Predicted effects of single edits in a minibinder against a bacterial nucleotidyltransferase domain-containing protein

The target was a bacterial nucleotidyltransferase domain-containing protein.

Target sequence: MPDMILNIINEYVASVKKIFGTYLRKVIVYGSYARGDYNEKSDIDIMFIVTLNENEIHEKFNDVCDIAFEYEMKYGIVISPIIKNDKHFEKWMEVLPFYQNVVKEGVCVYE

Starting minibinder sequence: PSEAERRRGFELLKGFVSFSEAVVDRLEARFGDLSPQADRIPAHLEREIPRARAEGEIDAEEFDFFARMLRRPQ

Backbone model:
Amino acid sequence: MPDMILNIINEYVASVKKIFGTYLRKVIVYGSYARGDYNEKSDIDIMFIVTLNENEIHEKFNDVCDIAFEYEMKYGIVISPIIKNDKHFEKWMEVLPFYQNVVKEGVCVYE
Amino acid sequence: PSEAERRRGFELLKGFVSFSEAVVDRLEARFGDLSPQADRIPAHLEREIPRARAEGEIDAEEFDFFARMLRRPQ
């Protein structure tokens, strides 16, 4: 993926890490930027894997999205975040096509 | 696109992921560990989306978005 995109991703991840702190376990970029078939209209698809439960994730999701909007305004690039519990991610990657594609094609940008 | 439209897109993606997880949870309750049969899960999701729409569990916008997601998981 382009250096400019990777720099934007790293800035965004640093901002989101301030929300989650030590609860942030892993960050995976998936989708067209991870596969390499992106174009100038492509979203940055990014999954945050955390040690928080679903209620705690729900409480923080708006903040994560608000930061994504700030990056879209600054850089003109849409960021589409998802946040998942680490144990749920391990369960779902065995059976759900969505998670299997994230594992198969994804680029780990934080661990 | 407006801030409201962007926020709706985020909620639709979150909704698709949750919908998919719920389908698998129900299948596991009936059939046990599905890991050996993971290649059959896409067909189950394809059947579940129109059923959920017909039963009013998801609306037309969700139906269209979830169907697209099964073809292009990004």

Every structure and outcome described here was computed, and none was measured experimentally.

The first design carried Glu3Arg, in helix 1 of the binder, and its predicted binding was improved. Glutamate had placed a negative charge near target Asp66, whereas arginine formed a salt bridge with it and still lay against target Phe69. Replacing repulsion with attraction probably explained the gain, and this became the best design so far.

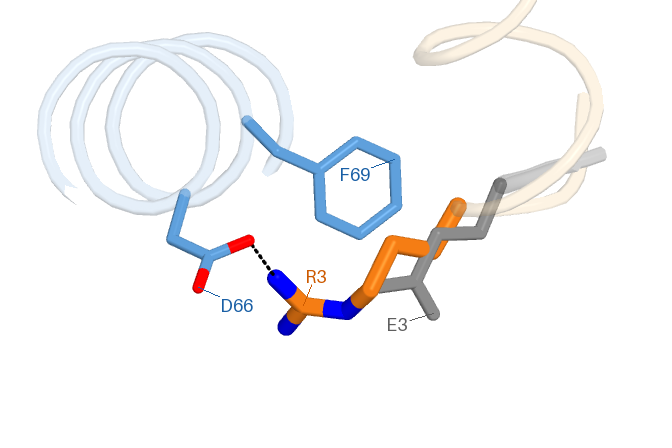
Glu3Arg with target Asp66 and Phe69, showing the old side chain in gray, the new one in orange and target residues in blue. These views use one predicted model apiece and draw its polar contacts as dashes; a bond that most other predictions lack is treated as absent in the text.

Leu13Asp, further along helix 1, scored far below the best design so far and was dropped. Leucine had made a hydrophobic contact with target Ile82, and with aspartate the binder could not be placed reliably. The cost of stripping water from a charged group beside a nonpolar residue was a likely cause.

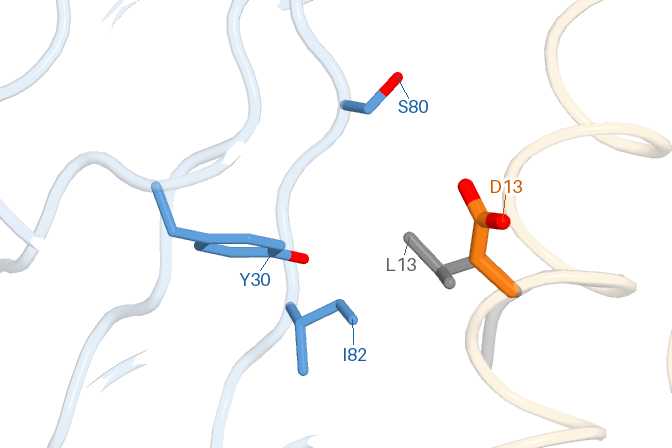
Leu13Asp with target Tyr30, Ser80 and Ile82.

Val17Ser, a helical turn later, was predicted to weaken binding greatly. Valine had rested against the rings of target Phe98 and Tyr99, while the serine design had no dependable binding mode. A small polar side chain presumably covered this aromatic patch poorly, and valine was retained.

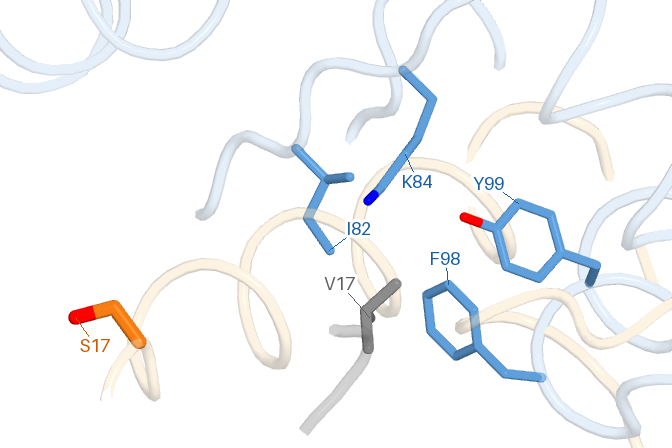
Val17Ser, laid onto the earlier design's pose, with target Ile82, Lys84, Phe98 and Tyr99.

For Arg3Ile, the predicted effect was negative, so arginine stayed. Isoleucine still touched target Phe69 but could not pair with Asp66, and binder Arg7 and Phe10 also lost contacts. All three residues tried at position 3 reached Phe69, which suggested that arginine owed its advantage to its positive charge.

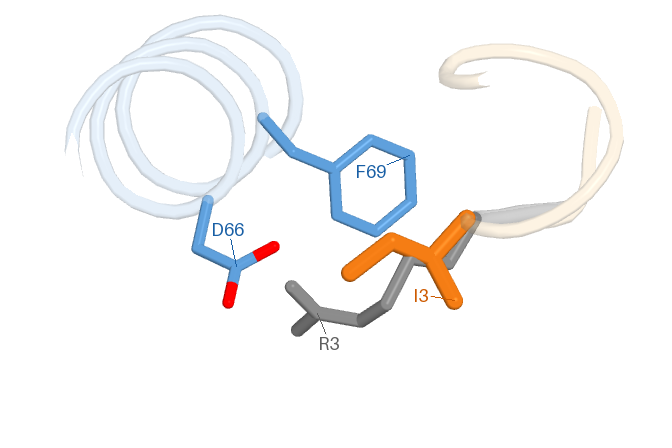
Arg3Ile with target Asp66 and Phe69.

The Arg7Ala design was less likely to bind, by the model, and was set aside. From helix 1, arginine had formed a salt bridge with target Asp66, hydrogen-bonded to Asn62 and touched Cys65. Alanine, short and uncharged, made no consistent contact in their place.

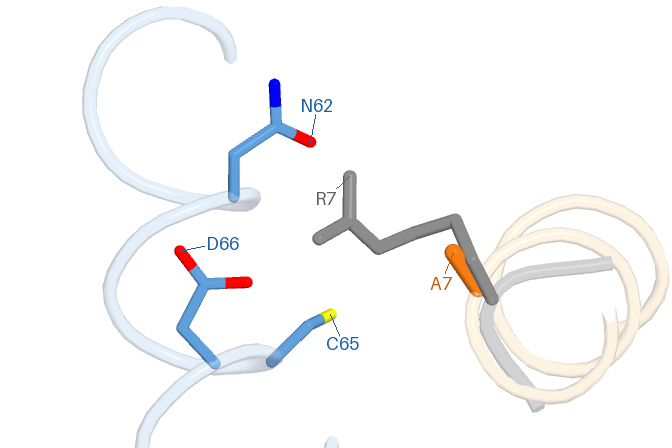
Arg7Ala with target Asn62, Cys65 and Asp66.

With Arg6Ala, at the neighboring position, predicted binding was sharply reduced. Arginine had lain along target Phe69 and Val78 and paired with Glu72, and without it the binder's placement was uncertain. Both its long hydrocarbon stem and its charged tip appeared to suit this site, and it was kept.

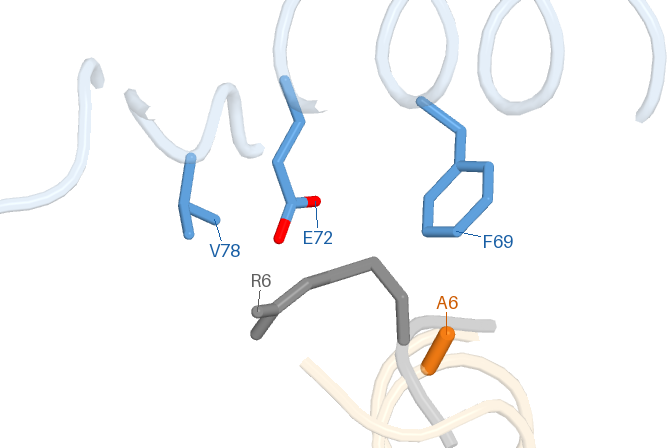
Arg6Ala with target Phe69, Glu72 and Val78.

Glu21Asp, later in helix 1, had a large negative predicted effect and was discarded. Glutamate had made a salt bridge with target Lys84 and hydrogen bonds with Trp92 and Tyr99. Aspartate carried the same charge on a chain one carbon shorter, yet gave no reliable complex, suggesting that the position of the polar atoms mattered.

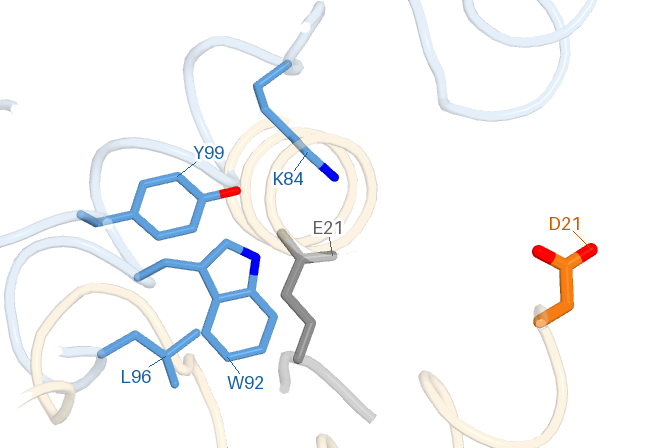
Glu21Asp, laid onto the earlier design's pose, with target Lys84, Trp92, Leu96 and Tyr99.

Ser35Arg, in the loop after helix 1, was predicted to strengthen binding. Serine had hydrogen-bonded to target Glu94, whereas arginine lay against that residue and formed a salt bridge with it. The added charge pairing was the likely benefit, and the best design so far now carried Glu3Arg + Ser35Arg.

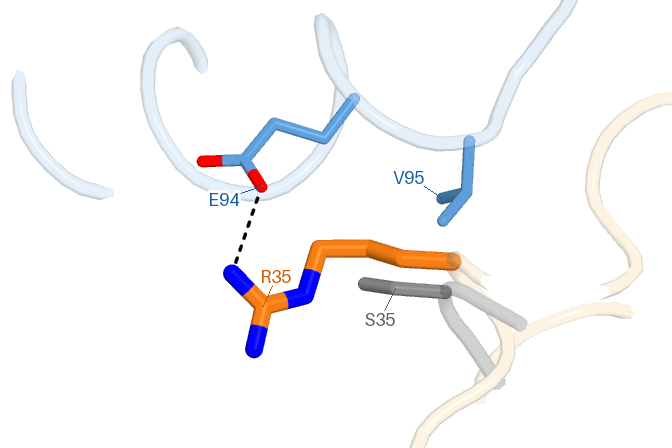
Ser35Arg with target Glu94 and Val95.

Arg72Asn, in the binder's C-terminal loop, left predicted binding about unchanged and was not adopted. Arginine had been close to the like charge of the target's own Arg35, while asparagine had no lasting contact with the target. Any repulsion relieved here was apparently minor.

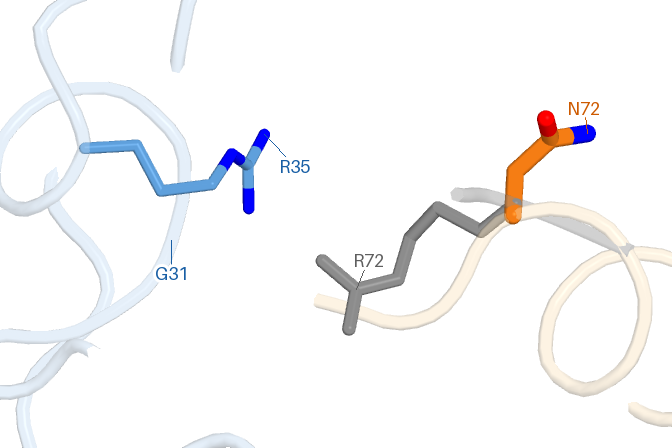
Arg72Asn with target Gly31 and Arg35.

The Glu21Leu design scored far below the best design so far and was rejected. Leucine could supply neither glutamate's salt bridge to target Lys84 nor its hydrogen bond to Tyr99, and no trustworthy pose emerged. Although target Trp92 and Leu96 offered nonpolar surface, the site seemed to need a polar partner.

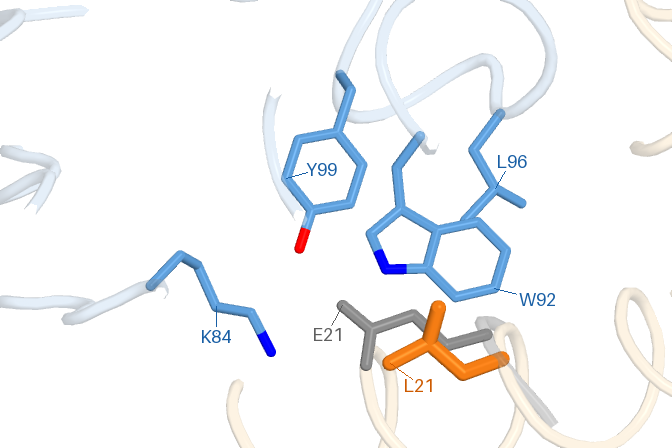
Glu21Leu, laid onto the earlier design's pose, with target Lys84, Trp92, Leu96 and Tyr99.

Arg6Glu greatly reduced predicted binding, and arginine again stayed. Glutamate maintained contact with target Phe69 but lost Val78 and faced Glu72 with a like charge. Binder Phe10 and Lys14 also lost contacts. Together with the alanine result, this pointed to a need for a long, positively charged side chain.

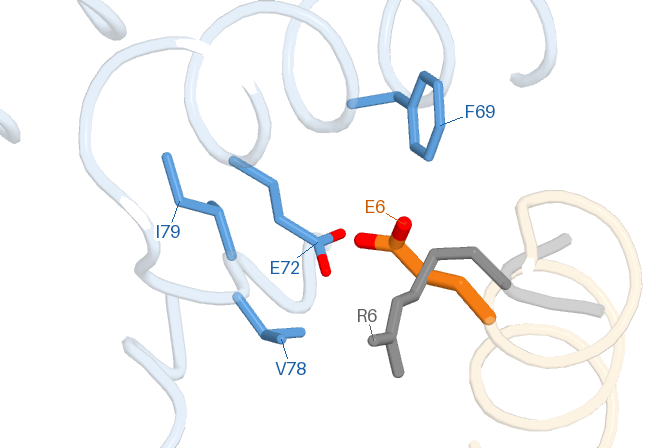
Arg6Glu with target Phe69, Glu72, Val78 and Ile79.

Lys14Gln, in the middle of helix 1, had a large positive predicted effect and was added to the best design so far. Both side chains touched target Phe61, but lysine's hydrogen bond to His58 gave way to one between glutamine and the backbone of target Ile83. Binder Glu11 now reached target Phe61, and binder Val17 and Ser18 reached target Lys84, although some contacts with target Asn62 and Trp92 were lost. A neutral amide, cheaper to bury than a charge and bonded to the relatively fixed backbone, may have seated the helix better.

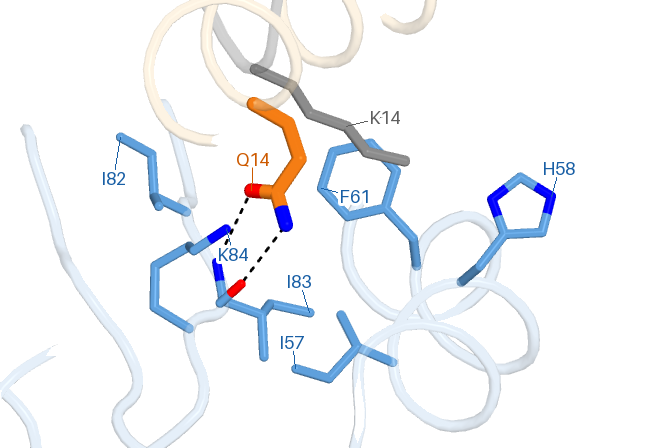
Lys14Gln with target Ile57, His58, Phe61, Ile82, Ile83 and Lys84.

After Phe10Leu, also in helix 1, predicted binding was essentially unchanged, and phenylalanine was kept. Leucine preserved the contacts with target Phe61, Cys65, Ser80 and Pro81, and traded Ala68 and Ile79 for Phe69, while neighboring binder residues both gained and lost contacts. This largely nonpolar site appeared to accept hydrophobic bulk without requiring a ring.

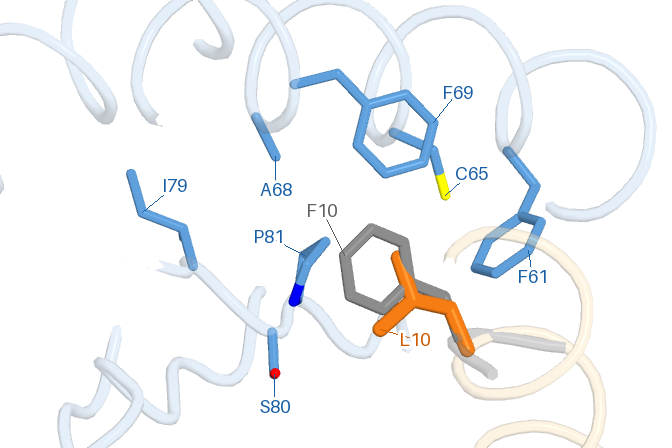
Phe10Leu with target Phe61, Cys65, Ala68, Phe69, Ile79, Ser80 and Pro81.

Glu21Ser made the design less likely to bind, by the model, and was not carried forward. Serine hydrogen-bonded to target Lys84 and Tyr99 and removed a like charge near Glu54, but the salt bridge to Lys84 was lost, as was the bond from binder Ser18 to that lysine. The surviving polar contacts may explain why serine cost less than aspartate or leucine, although those edits were made in earlier backgrounds.

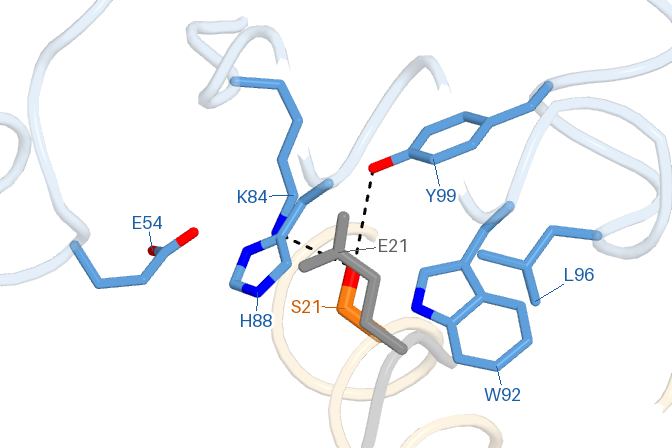
Glu21Ser with target Glu54, Lys84, His88, Trp92, Leu96 and Tyr99.

Ser18Asp, a turn earlier in the helix, scored about level with the best design so far, which retained serine. The hydrogen bond to target Lys84 became a salt bridge, but the new negative charge also lay near target Glu54. Attraction and repulsion may have roughly cancelled.

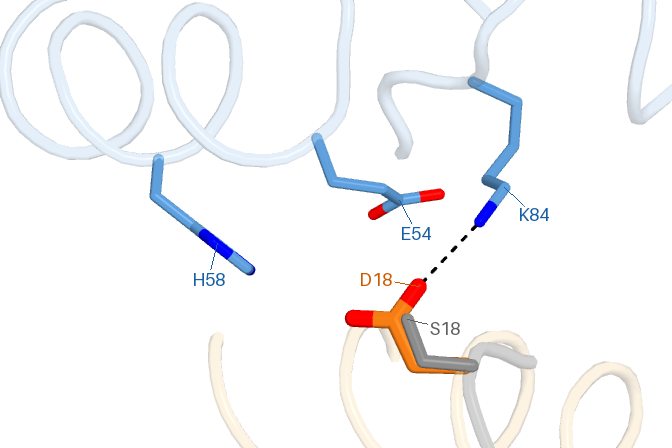
Ser18Asp with target Glu54, His58 and Lys84.

For Ala38Leu, in helix 2, the predicted effect was about neutral, and alanine remained. Alanine had only grazed target Glu94, Val95 and Gln100. Leucine made fuller contact with Val95, but binder Arg35 lost its salt bridge to Glu94, which possibly offset the extra packing.

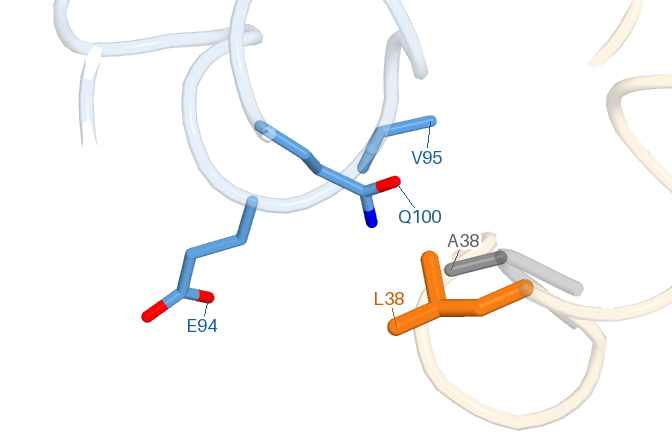
Ala38Leu with target Glu94, Val95 and Gln100.

The best design overall carried Glu3Arg + Lys14Gln + Ser35Arg. It scored far above the starting design, and its interface was predicted with confidence.

Final sequence: PSRAERRRGFELLQGFVSFSEAVVDRLEARFGDLRPQADRIPAHLEREIPRARAEGEIDAEEFDFFARMLRRPQ

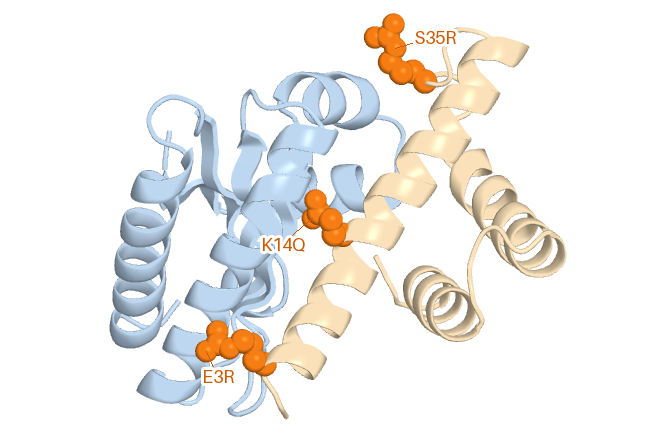
The final complex, with the target in pale blue, the binder in pale orange and the side chains that differ from the start as orange spheres.

Overall, the predictions favored an interface carried by binder helix 1, with hydrophobic side chains at its center: phenylalanine or leucine at position 10 against target Phe61 and Cys65, leucine at 13 against target Ile82, and valine at 17 against target Phe98 and Tyr99. Around this core they favored arginines facing the target's acidic residues, at positions 3 and 7 for Asp66, 6 for Glu72 and loop position 35 for Glu94. Glutamine was preferred at 14, where it reached the backbone of target Ile83, and glutamate at 21, where it engaged target Lys84 and Tyr99. The edits tried at 18, 38 and 72 brought no clear benefit. The predictions argued against aspartate or serine replacing the hydrophobic residues at 13 and 17 respectively, against removing or reversing the positive charges early in helix 1, and against shortening or neutralizing Glu21.